User: Which surface of the target, a KTSC domain-containing protein, does this minibinder cover?

Target: MISLNLTNVKDFMSHLLLSETFDNFYFIEGEIVTFNTFTIDGYIQKDFFDSDAELTEYSYWKNLREYCFSLIRGKRTPLSFRLVFSLSRENMERTVRKSTPSLNPDDVQGLYLNIRYDGSHLACVTGTSFKTFSLDKSLEHAWDDMVKKFLKQKKIEFEEE

Starting binder: NPEVESMTISEVLGEILMWLMNNFGPDGAPSKKEAKKKLDKYLDRFSPKYQKKIKKAVKDYDPKDKDAFVDEMMIILRQIAKDN

Predicted starting complex, target first:
């Protein structure tokens, strides 16, 4: 787990809400605090769809960002927000096979990217979750390095905490 | 404008995005004149194609139908982001 200070807020907000940068991440959950607390659960409600619909477990960010924009939009900046992204199941499995081939992808709950705004500072916090207890930190370190490489590739400015 | 010239395109897009976020809330919206003044500051940073699209959005802007303007501007900004 690493915490990265996102030093260029304007640039990051354009990546978040305008660019395709995060489009193919799952959106797990979010909280946006303005005059009220708004919570968004990215878990797909399968009962809303016909049984034959091709569904993912979570919505992609590209499908929810306009709703998040509408909630953030207002006379004042939000007091805070947090957005929890993860790699899609397919991309997580590809990552595990490539970086930690001894690990069964089925034992991994997720590889998370936590975006947090506290009213002043914007941060990205990584997370790795297993379905069962694991002492091996190889995947966690690989994910932390991948996140830093991803941000650098997208030219998103950060400082390690 | 020297401040605008020192900004990256991503920073310019972020500035306009934050303006849309902070000024088109439930309590009101800028006048057409104010919107034109704000956006004119950045127009030279965009290709002629996008300058034309932004100018048309401002021309069509009605503060009583601010959501239509915000929706159109978000489409334009996303197109610019994709092209850069």
């Amino acid at each position: 787990m690493i915490s990265l200070n996102l030093t260029n807020v304007k640039d990051f907000m354009s990546h978040l809400l305008l660019s395709e940068t995060f489009d193919n991440f799952y959106f797990i959950e979010g909280e946006i605090v303005t005059f009220n607390t708004f919570t968004i659960d990215g878990y797909i409600q399968k009962d809303f769809f016909d049984s034959d619909a091709e569904l993912t477990e979570y919505s992609y960010w590209k499908n929810l960002r306009e709703y998040c924009f509408s909630l953030i939009r207002g006379k004042r900046t939000p007091l805070s927000f947090r957005l929890v992204f993860s790699l899609s199941r397919e991309n997580m499995e590809r990552t595990v096979r490539k970086s930690t081939p001894s690990l069964n992808p089925d034992d991994v709950q997720g590889l998370y990217l936590n975006i947090r705004y506290d009213g002043s500072h914007l941060a990205c916090v990584t997370g790795t979750s297993f379905k069962t207890f694991s002492l091996d930190k190889s995947l966690e370190h690989a994910w932390d390095d991948m996140v830093k490489k991803f941000l650098k590739q997208k030219k998103i400015e950060f400082e390690e905490e | 404008n020297p401040e605008v010239e020192s900004m990256t395109i991503s920073e310019v897009l972020g500035e306009i995005l934050m303006w849309l976020m902070n000024n088109f809330g439930p309590d009101g919206a800028p006048s057409k004149k104010e919107a034109k003044k704000k956006l004119d500051k950045y127009l030279d940073r965009f290709s002629p194609k996008y300058q034309k699209k932004i100018k048309k959005a401002v021309k069509d802007y009605d503060p009583k139908d601010k959501d239509a303007f915000v929706d159109e501007m978000m489409i334009i900004l996303r197109q610019i982001a994709k092209d850069n």

Model: It covers a hydrophobic patch formed by the target's Met13, Leu17, Leu18, Phe69 and Ile72, bordered by Lys10 and the loop from Arg73 to Lys75. Binder helices 2 and 5 make most of the contacts. Every structure and outcome here is a computed prediction, with nothing measured in a lab.

User: What's the binding verdict on V70M+M74Q+A81N?

Model: In binder helix 5, Val70 rests against target Phe69 and Arg73, Met74 against target Leu18 and Phe69, and Ala81 against target Leu18 and Ser19. The verdict is unfavorable: much weaker predicted binding, with no reliable placement. Polar amides may suit this greasy patch poorly, though no change is isolated.

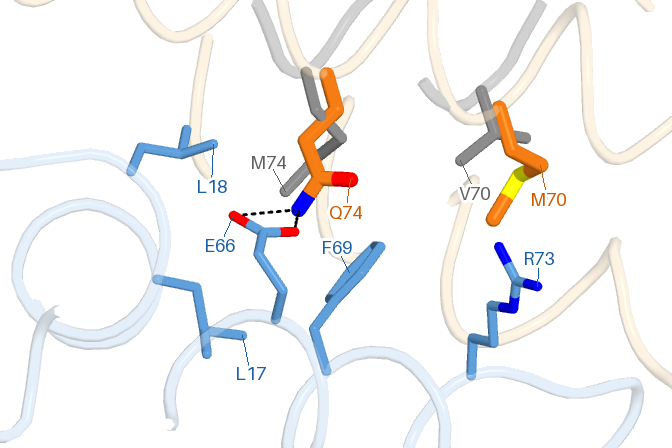
M74Q and V70M near target Leu18, Phe69 and Arg73, with old side chains gray, new ones orange and target residues blue. Only one of the repeated predictions is pictured each time, with dashes for its possible hydrogen bonds; some don't hold up in repeat predictions, and the text doesn't count them.

User: Is the binder worse after E15D+G25S+E34Q?

Model: Binder Glu15, in helix 2, forms a salt bridge with target Lys10, while the binder's Gly25 grazes the target loop and its Glu34 has no lasting contact. No, it is predicted to bind better, and this mutant becomes the parent sequence. Binder Asp15 keeps the bridge, Ser25 settles against target Lys75, and binder Met18 reaches target Val9. The added packing may explain the gain.

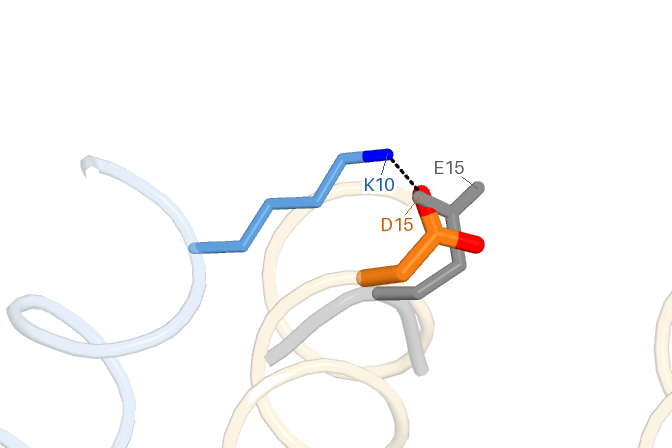
E15D beside target Lys10.

User: How does S6A+D27P+I75V affect recognition of the target?

Model: Binder loop residue Asp27 pairs with target Lys75, while the binder's Ser6 and Ile75 have no steady partner. Predicted recognition suffers badly. No dependable pose emerges, so the contacts cannot show which change is responsible.

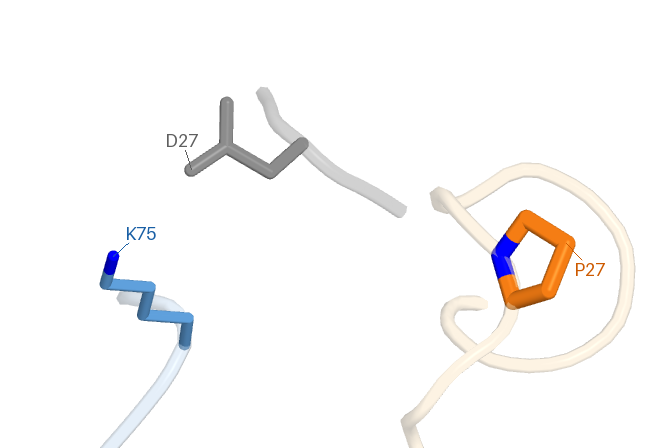
D27P near target Lys75, with the mutant laid onto the parent's pose.

User: Were the binder to carry E11S+D15S+F24M, how would it fare?

Model: Binder Glu11 hydrogen-bonds to target Asn8, Asp15 pairs with target Lys10, and Phe24 has a backbone hydrogen bond to target Arg73. It would likely fare far worse than the parent sequence. Both hydrogen bonds survive, but the salt bridge goes, and binder Met18 loses target Val9 and Lys10. That lysine probably needs an acidic partner.

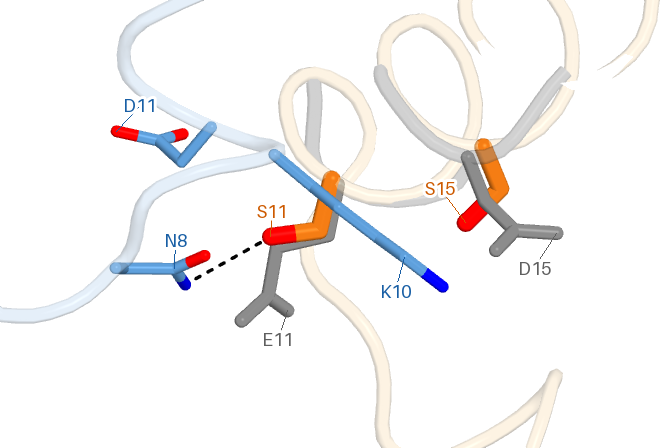
E11S and D15S near target Asn8, Lys10 and Asp11.

User: Rate N22Q+F24Y: helps, hurts, or neutral?

Model: Binder Asn22 only skims the target loop, and binder Phe24 bonds through its backbone to target Arg73. The pair is predicted to hurt. Tyrosine keeps that bond, and binder Met21 even gains packing against target Leu17 and Arg73, so the contacts leave the decline unexplained.

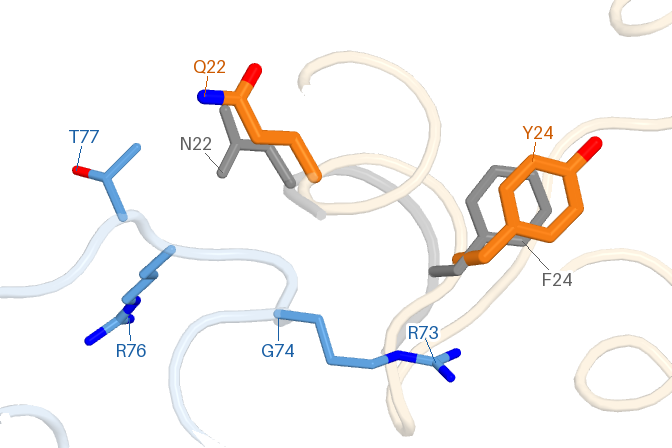
N22Q and F24Y beside target Arg73, Gly74, Arg76 and Thr77.

User: What's the verdict on M7Q+L13F+D67Q+K82E?

Model: Binder Asp67 forms a salt bridge with target Arg73. The binder's Met7 brushes target Lys10, its Leu13 target Ser14 and Leu18, and its Lys82 target Glu20. Unfavorable: binding is predicted to be far weaker, and the pose is uncertain. Neutralizing the aspartate and putting an acid near target Glu20 could both contribute.

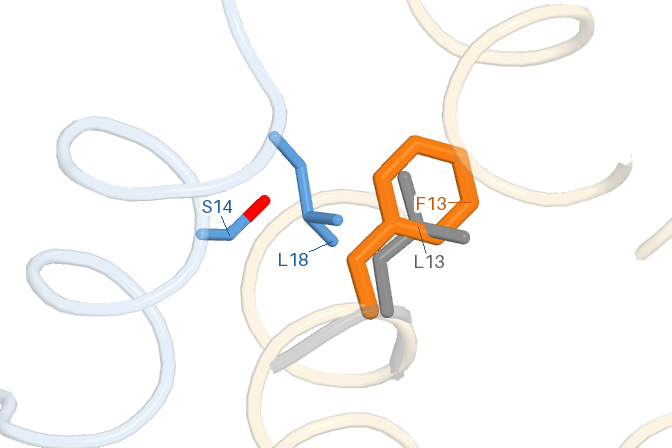
L13F near target Ser14 and Leu18, superposed on the parent's pose.

User: Is E11I+F24Y+V70A+L77V a worse binder than the parent sequence?

Model: Binder Glu11 and Phe24 bond to target Asn8 and Arg73 respectively, while binder Val70 and Leu77 cover target Phe69 and Leu18. Yes, it is expected to bind much worse, with no clear docking position. Shrinking both helix 5 side chains may leave the hydrophobic patch poorly covered.

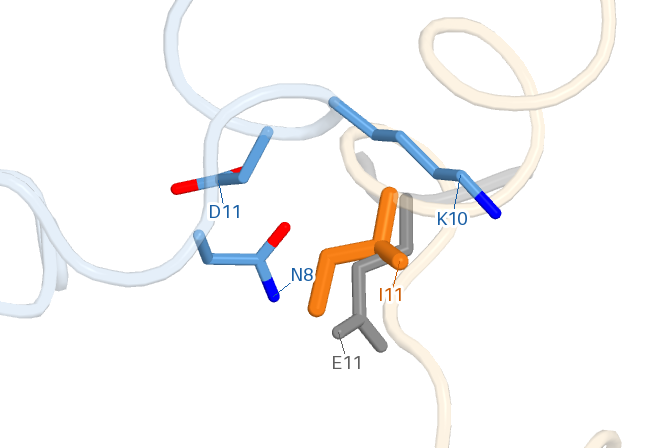
E11I near target Asn8, Lys10 and Asp11.

User: Could you help me understand what E11Y+M21E+F24Y+V70Y does to recognition?

Model: Binder Met21, in helix 2, lies against target Met13, Phe69 and Ile72 and shares a backbone hydrogen bond with target Gly74. The other positions make the contacts just described. Modelled recognition suffers severely, leaving no trustworthy pose. Burying a glutamate among hydrophobic residues is a plausible cause, though the tyrosines may also interfere.

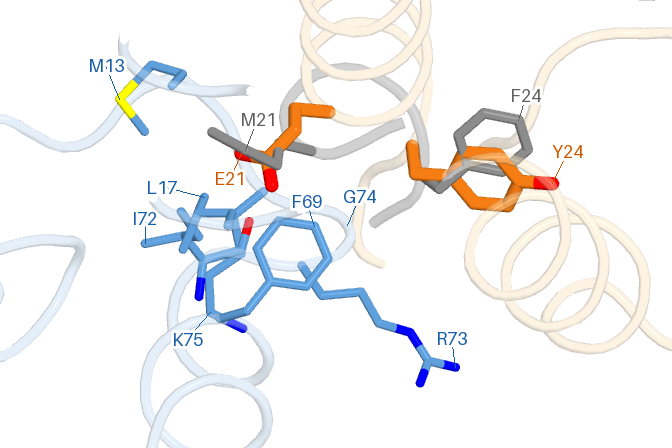
M21E and F24Y with target Met13, Phe69, Ile72 and Arg73.

User: How would a binder carrying D67E+V70A+R78A fare?

Model: Binder Asp67 and Val70 meet target Arg73, and the valine also meets target Phe69. Binder Arg78 bonds to the target's Leu17 backbone, lies along its Leu18 and pairs with its Glu66. This mutant is likely far worse than the parent sequence. Binder Glu67 and Ala78 make only glancing contacts, and Ala70 none that lasts. Binder Asp71 picks up the bridge to target Arg73, apparently too little to restore the grip of helix 5.

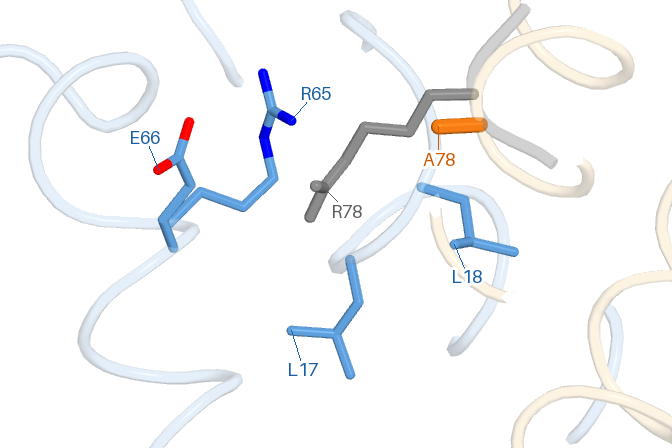
R78A near target Leu17, Leu18, Arg65 and Glu66.

User: Does T8S+P26K+A35V+K66M help, hurt, or make no difference?

Model: Binder Lys66 grazes target Arg73, and the other three have no steady contact. The set is predicted to help, and it is carried into the parent sequence. Binder Ser8 now brushes target Asp11, Met66 still only grazes target Arg73, and binder Lys82 regains its starting salt bridge with target Glu20. The benefit may be indirect, since the new side chains contribute so little contact.

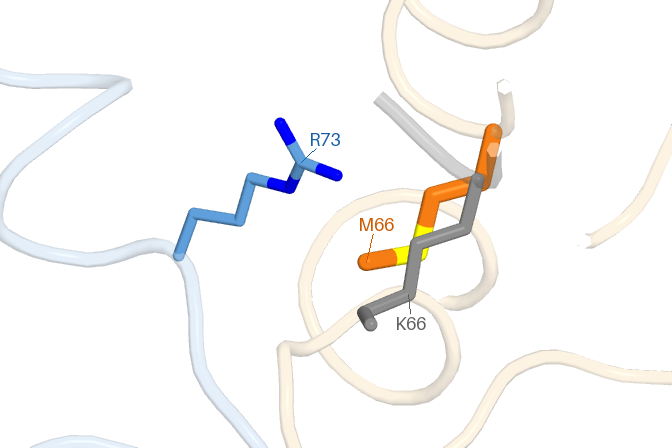
K66M beside target Arg73.

User: What's the binding verdict on S8H+S10D+L17N?

Model: Binder Ser8 brushes target Asp11, and binder Ser10 hydrogen-bonds to it. The binder's Leu17 nestles among target Met13, Leu17, Leu18 and Phe69. Unfavorable: far weaker computed binding, without a settled pose. Asparagine probably cannot replace leucine in this hydrophobic center, and the new aspartate may repel target Asp11.

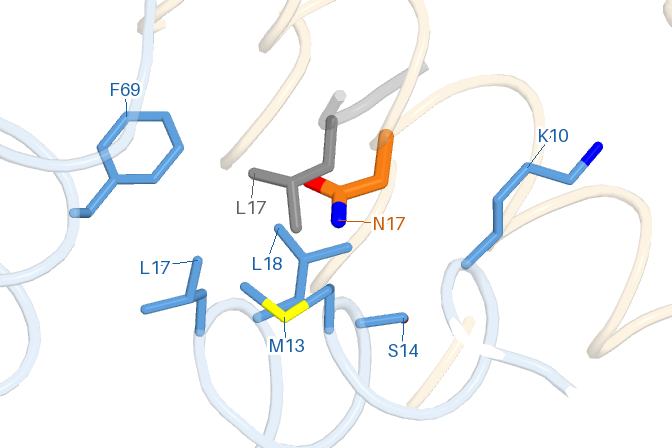
L17N among target Met13, Leu17, Leu18 and Phe69.

User: Is the binder worse after L17E+S25N?

Model: Binder Leu17 fills that same center, while binder Ser25 now only skims target Gly74 and Lys75. Yes, it is predicted to bind far worse and cannot be placed reliably. This again suggests that position 17 tolerates polar groups poorly, although the loop change could contribute.

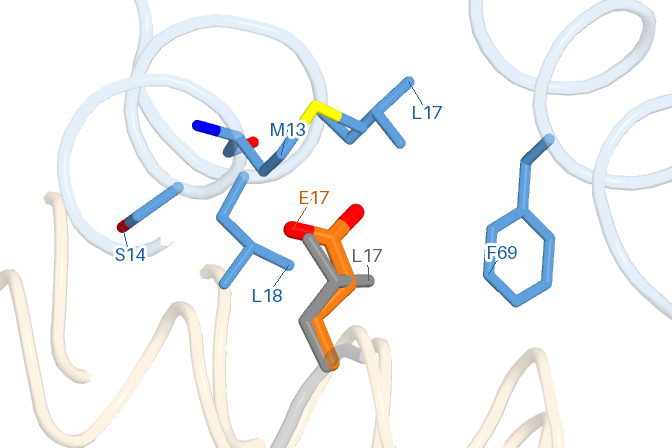
L17E among target Met13, Leu17, Leu18 and Phe69, overlaid on the parent's pose.

User: I wonder how L13W+F24P+S25E affects recognition.

Model: Binder Leu13 lightly touches target Ser14 and Leu18, Phe24 has its backbone bond to target Arg73, and binder Ser25 skims the target loop. Predicted recognition suffers greatly, and the new contacts are uncertain. Tryptophan may crowd the interface, or proline may distort the binder's loop.

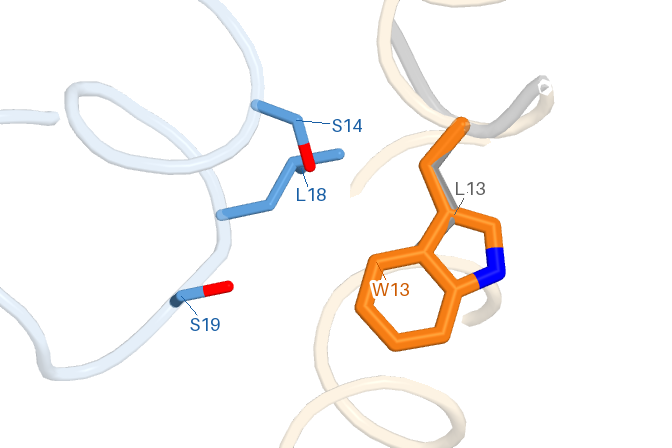
L13W near target Ser14, Leu18 and Ser19.

User: Were the binder to carry F24M+D27P, how would it compare?

Model: Binder Phe24 still bonds to target Arg73, but binder Asp27 no longer has a steady partner. It would likely fare better, and this mutant becomes the parent sequence. Binder Met24 keeps the backbone bond, while Pro27 rests against target Lys75 and gains a backbone hydrogen bond to it. Binder Met18 and Met21 add packing on target Met13 and Arg73 respectively. Proline may steady the loop. Both changes appeared in poorer mutants earlier, so the surrounding sequence seems to matter.

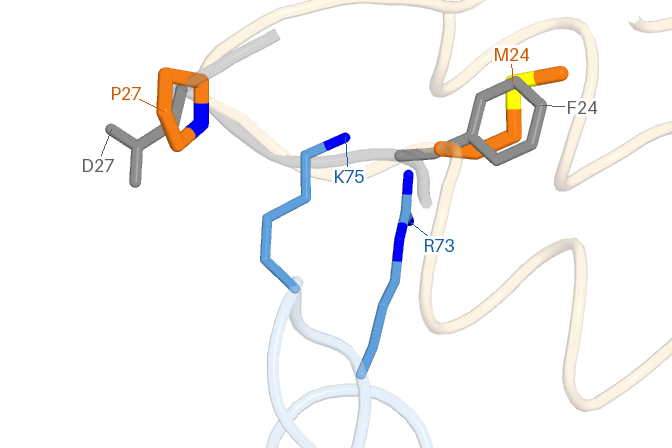
D27P and F24M beside target Arg73 and Lys75.

User: Rate S10Y+G14W+S25D: helps, hurts, or neutral?

Model: Binder Ser10 bonds to target Asp11 and Ser14, Gly14 grazes target Lys10 and Ser14, and Ser25 engages target Gly74 and Lys75. The set is predicted to hurt greatly. Both aromatic rings find packing, but binder Leu17 loses target Met13 and Leu17, and binder Asp25 lacks the backbone bond to target Lys75. The added bulk may prop helix 2 off the patch.

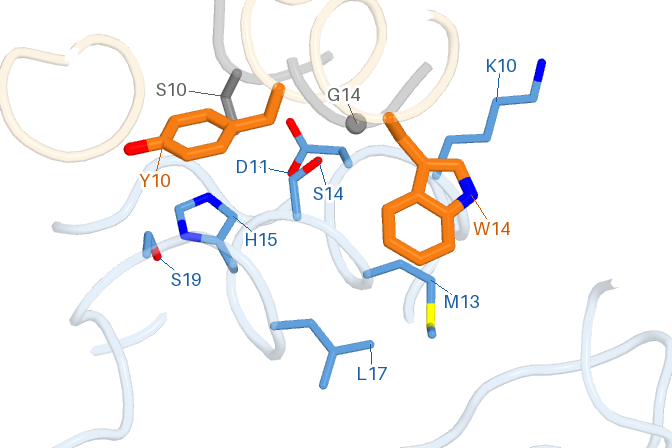
S10Y and G14W with target Lys10, Asp11, Met13, Ser14 and His15.

User: What's the verdict on N23S+P27R+R78H?

Model: Binder Asn23 and Pro27 make backbone bonds to target Lys75, and binder Arg78 engages target Leu17, Leu18 and Glu66. Unfavorable: much weaker binding is expected. Binder Ser23 and Arg27 hold no steady contact, while His78 packs against and bonds to target Leu18 but forms no salt bridge. Losses at both sites probably add up.

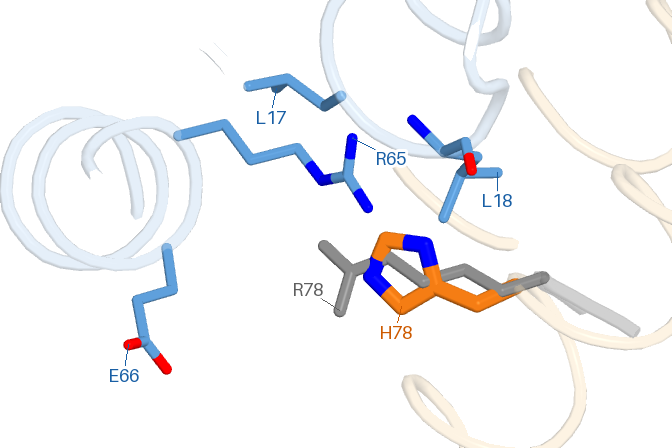
R78H near target Leu17, Leu18, Arg65 and Glu66.

User: Does L13A+L17I+M21L+G28I make a worse binder?

Model: Binder Leu17 and Met21 cover the hydrophobic patch, while binder Leu13 and Gly28 touch the target only lightly. Yes, predicted binding is far worse, with no convincing pose. Side-chain shape may matter as well as hydrophobicity, or the loop may need glycine's flexibility.

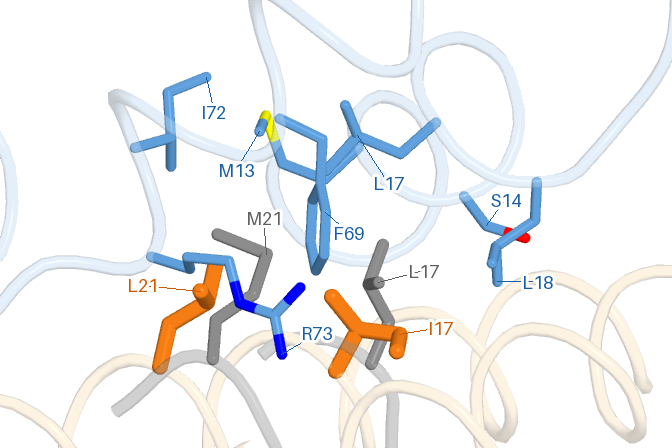
M21L and L17I among target Met13, Leu17, Leu18, Phe69 and Ile72.

User: What does M24F+K26F+G28P+R78K do to recognition?

Model: Binder Met24 bonds to target Arg73, Lys26 and Gly28 brush target Lys75, and Arg78 reaches target Leu17, Leu18 and Glu66. Computed recognition suffers sharply, and the placement is unresolved. Lysine may not reproduce arginine's hydrogen bonding, but the loop changes could equally be responsible.

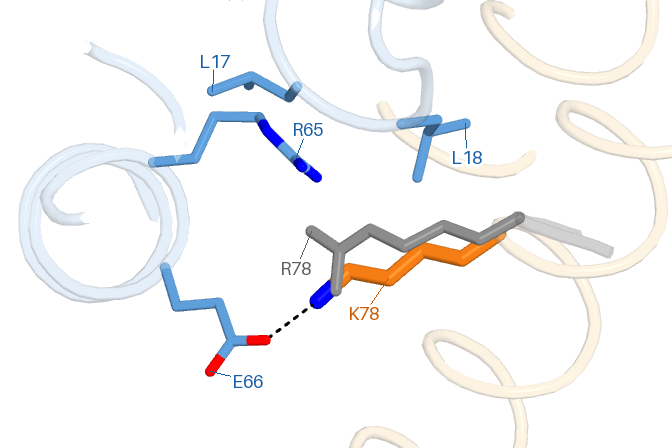
R78K beside target Leu17, Leu18, Arg65 and Glu66.

User: Which design is best overall?

Model: The one combining E15D+G25S+E34Q, T8S+P26K+A35V+K66M and F24M+D27P. It has a confidently modelled interface and is predicted to bind far better than the start.

Final binder: NPEVESMSISEVLGDILMWLMNNMSKPGAPSKKQVKKKLDKYLDRFSPKYQKKIKKAVKDYDPKDMDAFVDEMMIILRQIAKDN

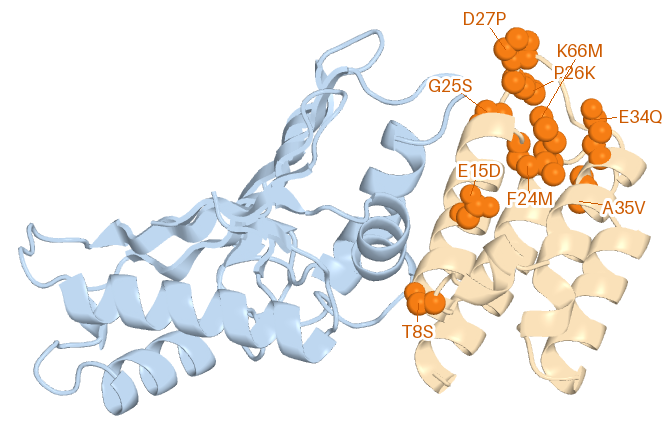
The final complex, with the target pale blue, the binder pale orange and side chains that differ from the start as orange spheres.

User: What does this target want from a binder?

Model: The predictions favor a close-fitting hydrophobic face: binder Leu17, Met18 and Met21 on helix 2, with Val70, Met74, Leu77 and Ala81 on helix 5. Around it they favor complementary charges, with binder Asp15, Asp67, Arg78 and Lys82 meeting target Lys10, Arg73, Glu66 and Glu20 respectively. They also favor a small hydrogen-bonding residue at binder position 10, and backbone hydrogen bonds between the binder's Met21 to Pro27 stretch and the target's Arg73 to Lys75.

Because the changes came in groups, each single preference is an inference. On that basis, the predictions favor avoiding polar residues in the hydrophobic face, smaller side chains at binder positions 70 and 77, bulky rings at 10, 13 and 14, and loss of the acid at 15 or the arginine at 78.